Side-chain preferences of a nanobody modelled against a CENP-V/GFA domain

The target was a CENP-V/GFA domain-containing protein from Gammaproteobacteria, of which the sequence used may represent a single domain. Its binding site consisted largely of strands, with adjoining loops and a short helical stretch.

Target sequence: MVTGSCICNTIEFEVAGDDFEVVQCHCSKCRRITGSTADAMIVVPRNTLTWIKGLESISTYKSENGGGRSFCGNCGGPLPNEDGDVYWVPAGILNGDYKATVKAHIYVGSKLPWEEIGGSAPQYEENVT

Starting nanobody sequence: QVQLQESGGGLVQAGGSLRLTCALSERTLDNYFLGWFRQPPGKEREFVASLSTSSGSTHYTDSVKGRFTISRDNAENTLYLQMNSLKTEDTAVYYCAALDLSALLSGDVKMYWGQGTQVTVSS

Predicted complex (target, then binder):
């Protein structure tokens, strides 16, 4: 089990697993949602994630096109966002020693011009269709 | 799309064993989460065990650790759940499921579910 939390610790969760794949999305929406150079995303089956505390304090933004983000209503920290049978998990909020591999970077055609993407993972101008 | 078919469920005495089998339609499962879930009577479907096809890593919910073993036969394209030391609390409909992790690249992420097999553990 791997745990995660918002920075204020009002909200805590755990996920079954210790070896995850990360995709980094560099599109402008992902940059705006995170306030960063990319959104580093992990996907897990919904039933592998258990909320330990603070579920009632989660706030969710949903855009007109159905995309969304969950965050702590107290501190604004990003949280796993439910999407049907899965959760989209911000990779940066998982605690402890776990294995993660960056599988790919997508929408690198939209990355910030001052960012240099490190590592050897494949880079795609858009998503892989 | 992946088709899944469970088999091997049934009635068993507490302390007994069963092996569940899940036949998978897709031969190429390079980057999948494969899992067993169960739905006890009157409860929500819950996680039991998982296997990563890319790393071979396995994970178990606490209540089944040391009693259940998930495994995969690549040649037969089959997922197994070996259930030992069964308890009445293990009574549920058991489902196998698959998640294509490559779908992260396209954003079209979907879980595929089997139809379920009943496991009943009597005292």

Residues were numbered sequentially along each chain, without an antibody scheme. On the target, Val23, Val43, Pro45, Val86 and Trp88 formed a hydrophobic surface, which the nanobody covered with CDR3. An acidic stretch containing the target's Asp18, Asp19 and Glu21 faced CDR1 and CDR2, while its helical Asn47 and Thr48 met the nanobody framework.

All structures and all shifts in binding came from computation, and none from experiment. Each step applied one or two swaps to the template, meaning the best design up to that point.

1. Isoleucine in place of Ser52 in CDR2, together with isoleucine in place of Leu105 in CDR3, ranked far better than the starting nanobody. Ser52 had made no lasting contact, and Ile52 only grazed the target's Asp19 and Glu21. Leu105 had rested against the target's Val23 and Val128, with a hydrogen bond between its backbone and that of Val128; Ile105 lay against Ala104 and Val128 without that bond. In CDR2, Ser54 gained a hydrogen bond to the target's Glu21, and Ser57 both touched and hydrogen-bonded to its Asp19. Ile52 may have positioned the loop for these bonds, but neither swap could be credited separately. Both entered the template.

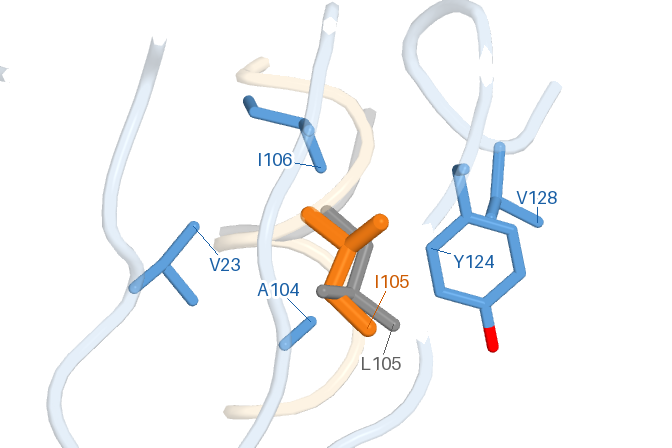
Isoleucine (orange) in place of Leu105 (gray), with the target's Val23, Ala104, Ile106, Tyr124 and Val128 in blue. The close-ups each come from a single predicted structure, whose polar contacts are dashed; the text goes by what most predictions agree on, which may be fewer bonds.

2. With isoleucine in place of His59 in CDR2, predicted affinity fell. The histidine had lain against the target's Ala16 and Gly17 and hydrogen-bonded to the Gly17 backbone. Isoleucine touched both residues and Asp18, but its side chain could form no such bond. The nanobody's Ser54 and Ser57 also lost their recently acquired contacts, although Ser57 found a hydrogen bond to the target's Asp18. The histidine, which was kept, seemed to support a wider polar network.

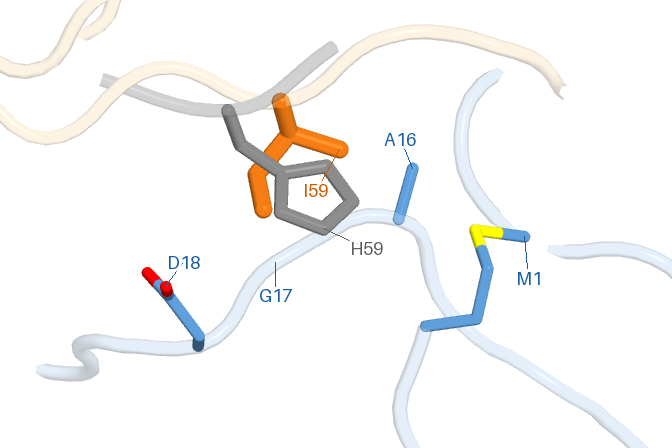
Isoleucine in place of His59, beside the target's Ala16, Gly17 and Asp18.

3. Glycine in place of Leu99 in CDR3 ranked far worse and was discarded. The leucine had covered the target's Pro45 and Val86, and without it the nanobody could not be placed reliably on the target. Glycine probably left this hydrophobic patch uncovered, and it may also have loosened the loop.

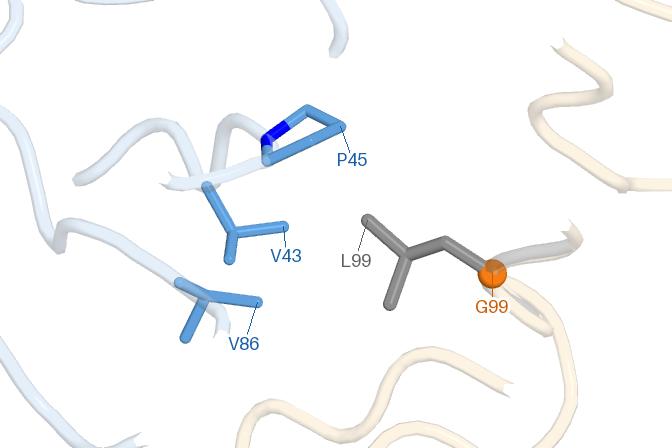
Glycine in place of Leu99, overlaid on the template's pose near the target's Val43, Pro45 and Val86.

4. Leucine in place of Ser106 in CDR3 lowered predicted affinity. The serine had shared a backbone hydrogen bond with the target's Asn127, whereas leucine found no consistent partner. Added hydrophobic bulk apparently offered nothing to replace the bond, and the serine stayed.

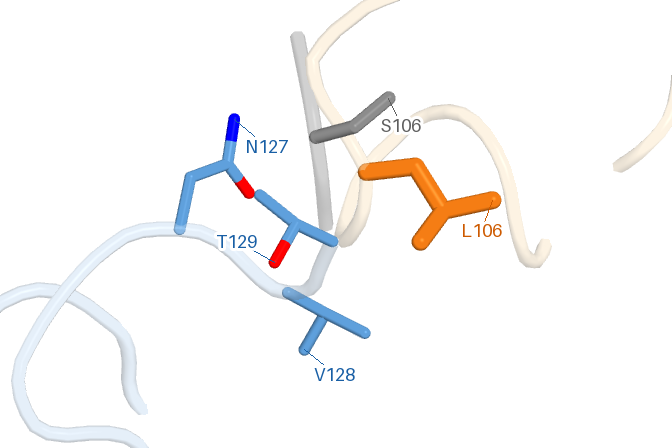
Leucine in place of Ser106, with the target's Asn127, Val128 and Thr129.

5. Glutamine in place of Leu99 brought a large fall in predicted affinity. The template's contacts with the target's Pro45 and Val86 gave way to an uncertain binding arrangement. Because glutamine is roughly as large as leucine but polar, the result suggested that this patch required nonpolar character as well as volume. Leucine was retained.

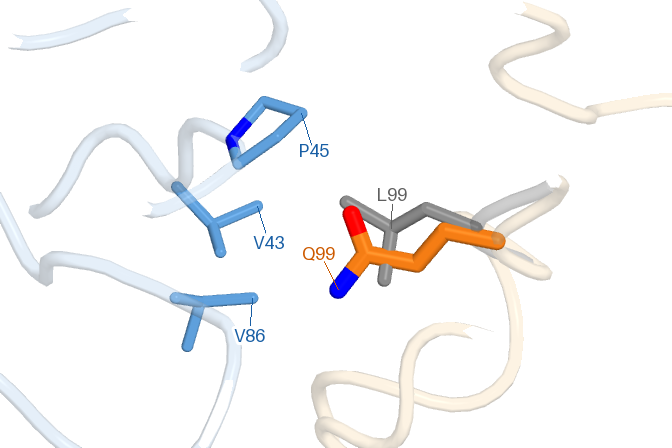
Glutamine in place of Leu99, near the target's Val43, Pro45 and Val86.

6. A variant with tryptophan in place of both Leu99 and Gly107 in CDR3 ranked far worse and was dropped. In the template, Leu99 had met the target's Pro45 and Val86, while Gly107 had just brushed its Trp88. The variant yielded no trustworthy complex. Two indole rings may have overcrowded the interface, although their separate effects were unresolved.

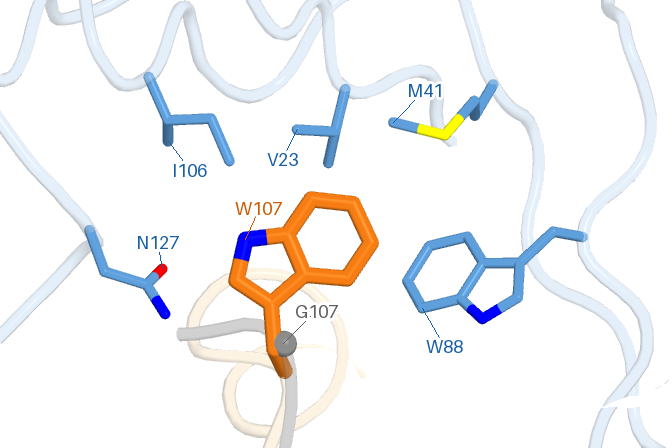
Tryptophan in place of Gly107, among the target's Val23, Met41, Trp88, Ile106 and Asn127.

7. Lysine in place of Asn31 in CDR1 was combined with phenylalanine in place of Ile105, and predicted affinity fell steeply. Asn31 had hydrogen-bonded to the target's Glu21, and Ile105 had fitted against its Ala104 and Val128. Lysine might in principle pair with a glutamate, but the modelled complex was too uncertain to show this or to reveal which swap did the harm. Neither was kept.

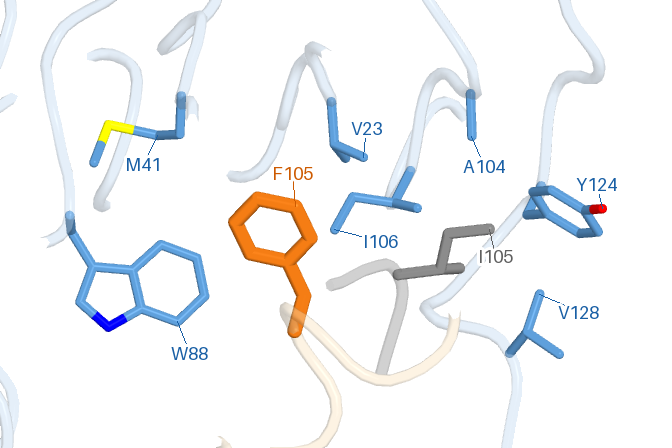
Phenylalanine in place of Ile105, overlaid on the template's pose with the target's Val23, Ala104, Ile106, Tyr124 and Val128.

8. Threonine in place of Ile105 ranked worse, leaving the template unchanged. The residue's contacts shifted from the target's Ala104 and Val128 to its Val23 and Ile106. Threonine shares the branching of isoleucine but is shorter and carries a hydroxyl, so it probably filled this nonpolar recess less well.

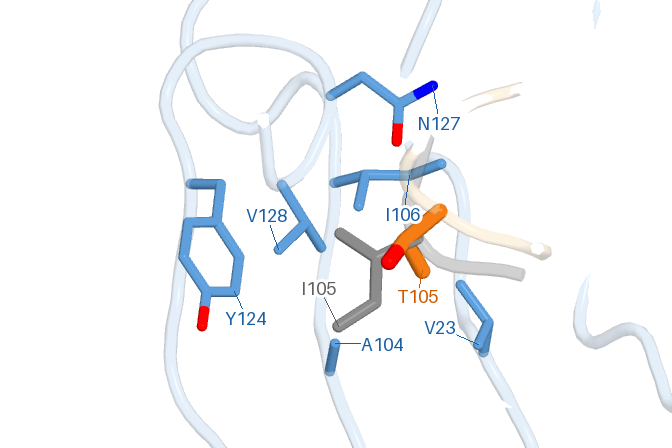
Threonine in place of Ile105, surrounded by the target's Val23, Ala104, Ile106 and Val128.

9. With methionine in place of Leu104 in CDR3, predicted affinity rose. Methionine preserved the leucine's contacts with the target's Val23, Val43 and Trp88 and also reached Ile42. Next to it, the nanobody's Ile105 gained a contact with the target's Ile106. The longer, unbranched side chain plausibly adapted more closely to the strand surface. This variant became the template.

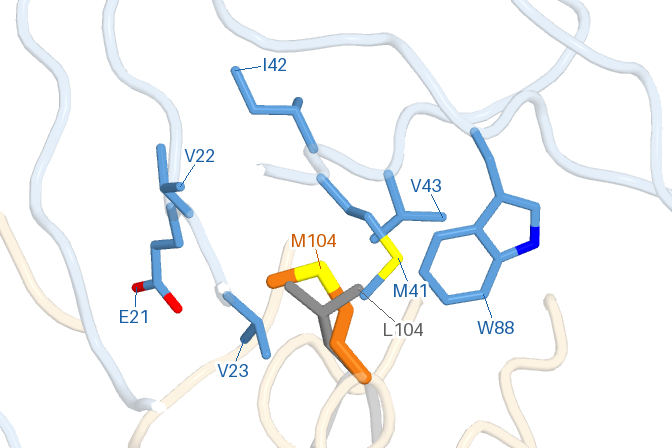
Methionine in place of Leu104, with the target's Val23, Ile42, Val43 and Trp88.

10. Asparagine in place of Ser54 in CDR2 ranked far worse. The serine's hydrogen bond to the target's Glu21 disappeared, and asparagine made only glancing contact with Glu21 and Lys103. Polarity alone was evidently insufficient: the short hydroxyl side chain, which was retained, probably had the reach and angle that the carboxylate required.

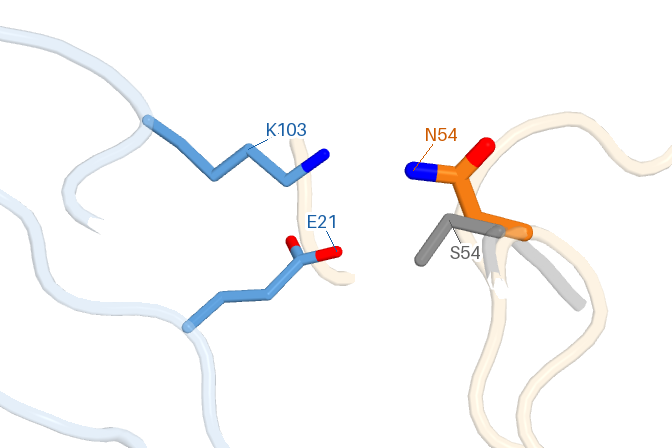
Asparagine in place of Ser54, beside the target's Glu21 and Lys103.

11. Valine in place of Phe33 in CDR1, paired with glycine in place of Leu99, sharply reduced predicted affinity. Both original side chains had pressed on the target's Pro45, with Phe33 also meeting its Thr48 and Leu99 its Val86. No dependable binding mode emerged, and the pair was rejected. Since the glycine alone had ranked far worse in step 3, the result said little about valine.

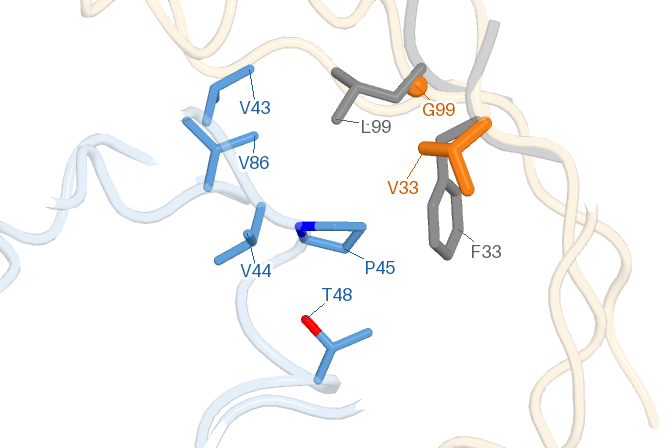
Valine in place of Phe33 and glycine in place of Leu99, overlaid on the template's pose near the target's Pro45, Thr48 and Val86.

12. Isoleucine in place of Met104 ranked worse, so methionine remained. Isoleucine touched the same target residues, Val23, Ile42, Val43 and Trp88, and added Met41. However, the nanobody's Ile105 parted from the target's Ile106, and the nanobody's Val109 from the target's Val43. Both branched residues examined here ranked below methionine, suggesting that a flexible chain let its neighbours settle more closely.

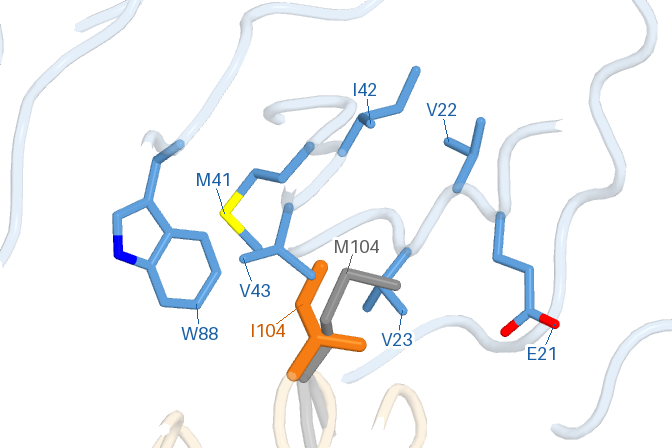
Isoleucine in place of Met104, with the target's Val23, Met41, Ile42, Val43 and Trp88.

13. Aspartate in place of Asn31 left predicted affinity essentially unchanged and was not adopted. A hydrogen bond to the target's Glu21 was replaced by a close approach of two negative charges, and the nanobody's Val109 lost contact with the target's Val86. Both changes would ordinarily be unfavourable, so the contacts did not explain this tolerance.

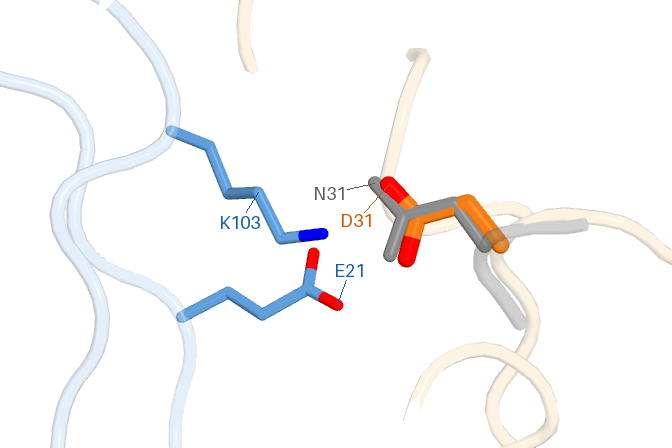
Aspartate in place of Asn31, near the target's Glu21 and Lys103.

14. Glutamate in place of Gly107 ranked about level with the template. Glycine had scarcely reached the target's Trp88, whereas glutamate leaned on its Ile106. The nanobody's Ile105 regained the backbone hydrogen bond with the target's Val128 but lost contact with its Ala104. These gains and losses may have cancelled, and the glycine was kept.

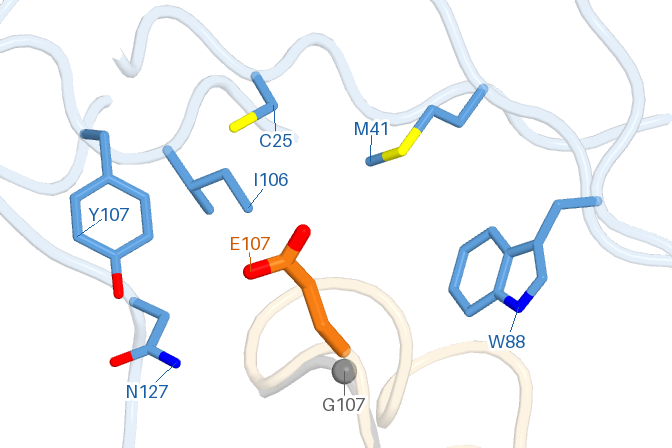
Glutamate in place of Gly107, among the target's Met41, Trp88, Ile106 and Asn127.

15. With isoleucine in place of Ser55 in CDR2 and arginine in place of Ser106, predicted affinity fell a long way. Ile55 still touched the target's Asp19 but lacked the serine's hydrogen bond, and the nanobody's Ser57 lost its hold on that aspartate altogether. Arg106 rested on the target's Val128, where Ser106 in this template had only skimmed Asn127 and Val128. Depriving Asp19 of its hydroxyl partners was a plausible cause, but the swaps were not tested separately. Neither was carried forward.

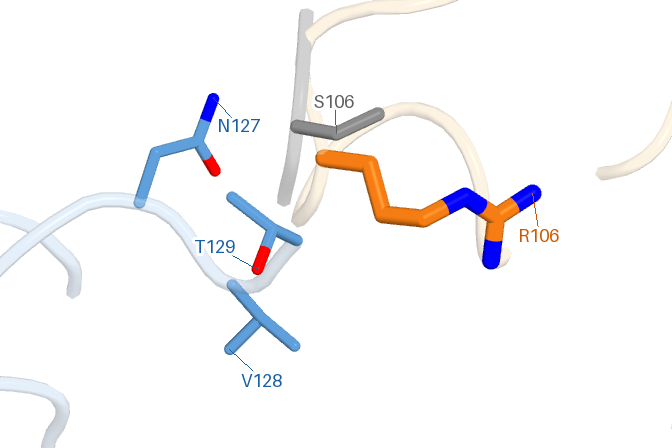
Arginine in place of Ser106, beside the target's Asn127, Val128 and Thr129.

16. Tryptophan in place of Ile105 ranked worse and was set aside. In this template, isoleucine had nestled among the target's Ala104, Ile106, Tyr124 and Val128. Tryptophan kept the first two but exchanged the others for Val23 and Lys103. Contact with the target's Val43 also passed from the nanobody's Val109 to its Leu99. Taken with step 8, this suggested a recess suited to a medium-sized aliphatic residue, since both threonine and tryptophan lost touch with the target's Val128.

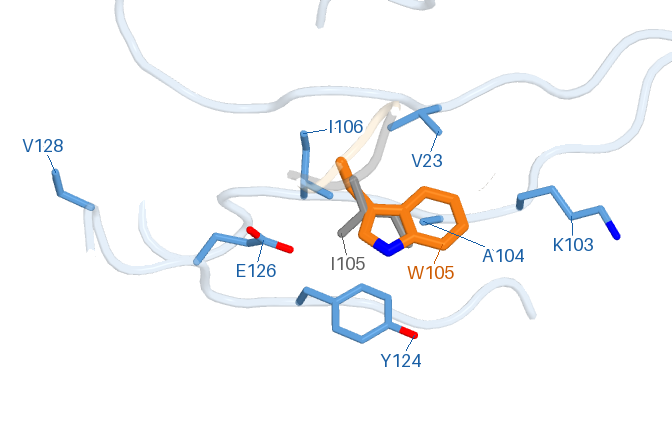
Tryptophan in place of Ile105, with the target's Val23, Lys103, Ala104, Ile106, Tyr124 and Val128.

The best design overall was the template established in step 9, which carried isoleucine in place of Ser52, methionine in place of Leu104 and isoleucine in place of Leu105. It ranked far better than the starting nanobody, and its interface was predicted with confidence.

Final nanobody sequence: QVQLQESGGGLVQAGGSLRLTCALSERTLDNYFLGWFRQPPGKEREFVASLITSSGSTHYTDSVKGRFTISRDNAENTLYLQMNSLKTEDTAVYYCAALDLSAMISGDVKMYWGQGTQVTVSS

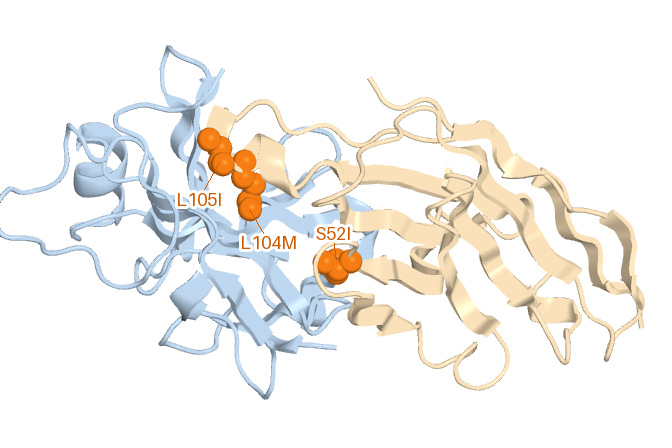
The whole final complex, with the target in pale blue, the nanobody in pale orange and its swapped side chains, Ile52, Met104 and Ile105, as orange spheres.

The predictions favoured a binder that covered the target's hydrophobic strands with nonpolar CDR3 side chains of moderate size. Leucine was preferred at position 99, over the target's Pro45 and Val86; flexible methionine at 104, against its Val23, Ile42, Val43 and Trp88; and isoleucine at 105, between its Ala104 and Val128. The nanobody's Phe33, Phe37, Arg45, Phe47, Leu101, Val109, Met111 and Trp113 extended the modelled interface, although none was varied alone.

Along the target's acidic stretch, the predictions favoured small hydrogen-bond donors in CDR2. Ser54 served the target's Glu21, Ser55 and Ser57 its Asp19, and the larger His59 the backbone of its Gly17, with the nanobody's Ile52 possibly supporting the loop. Aspartate at binder position 31 and glutamate at 107 were tolerated without benefit. The changes to avoid, on these predictions, were removing the side chain at 99 or making it polar, branching at 104, a small polar or bulky aromatic residue at 105, leucine at 106, and swaps that broke the CDR2 hydrogen bonds.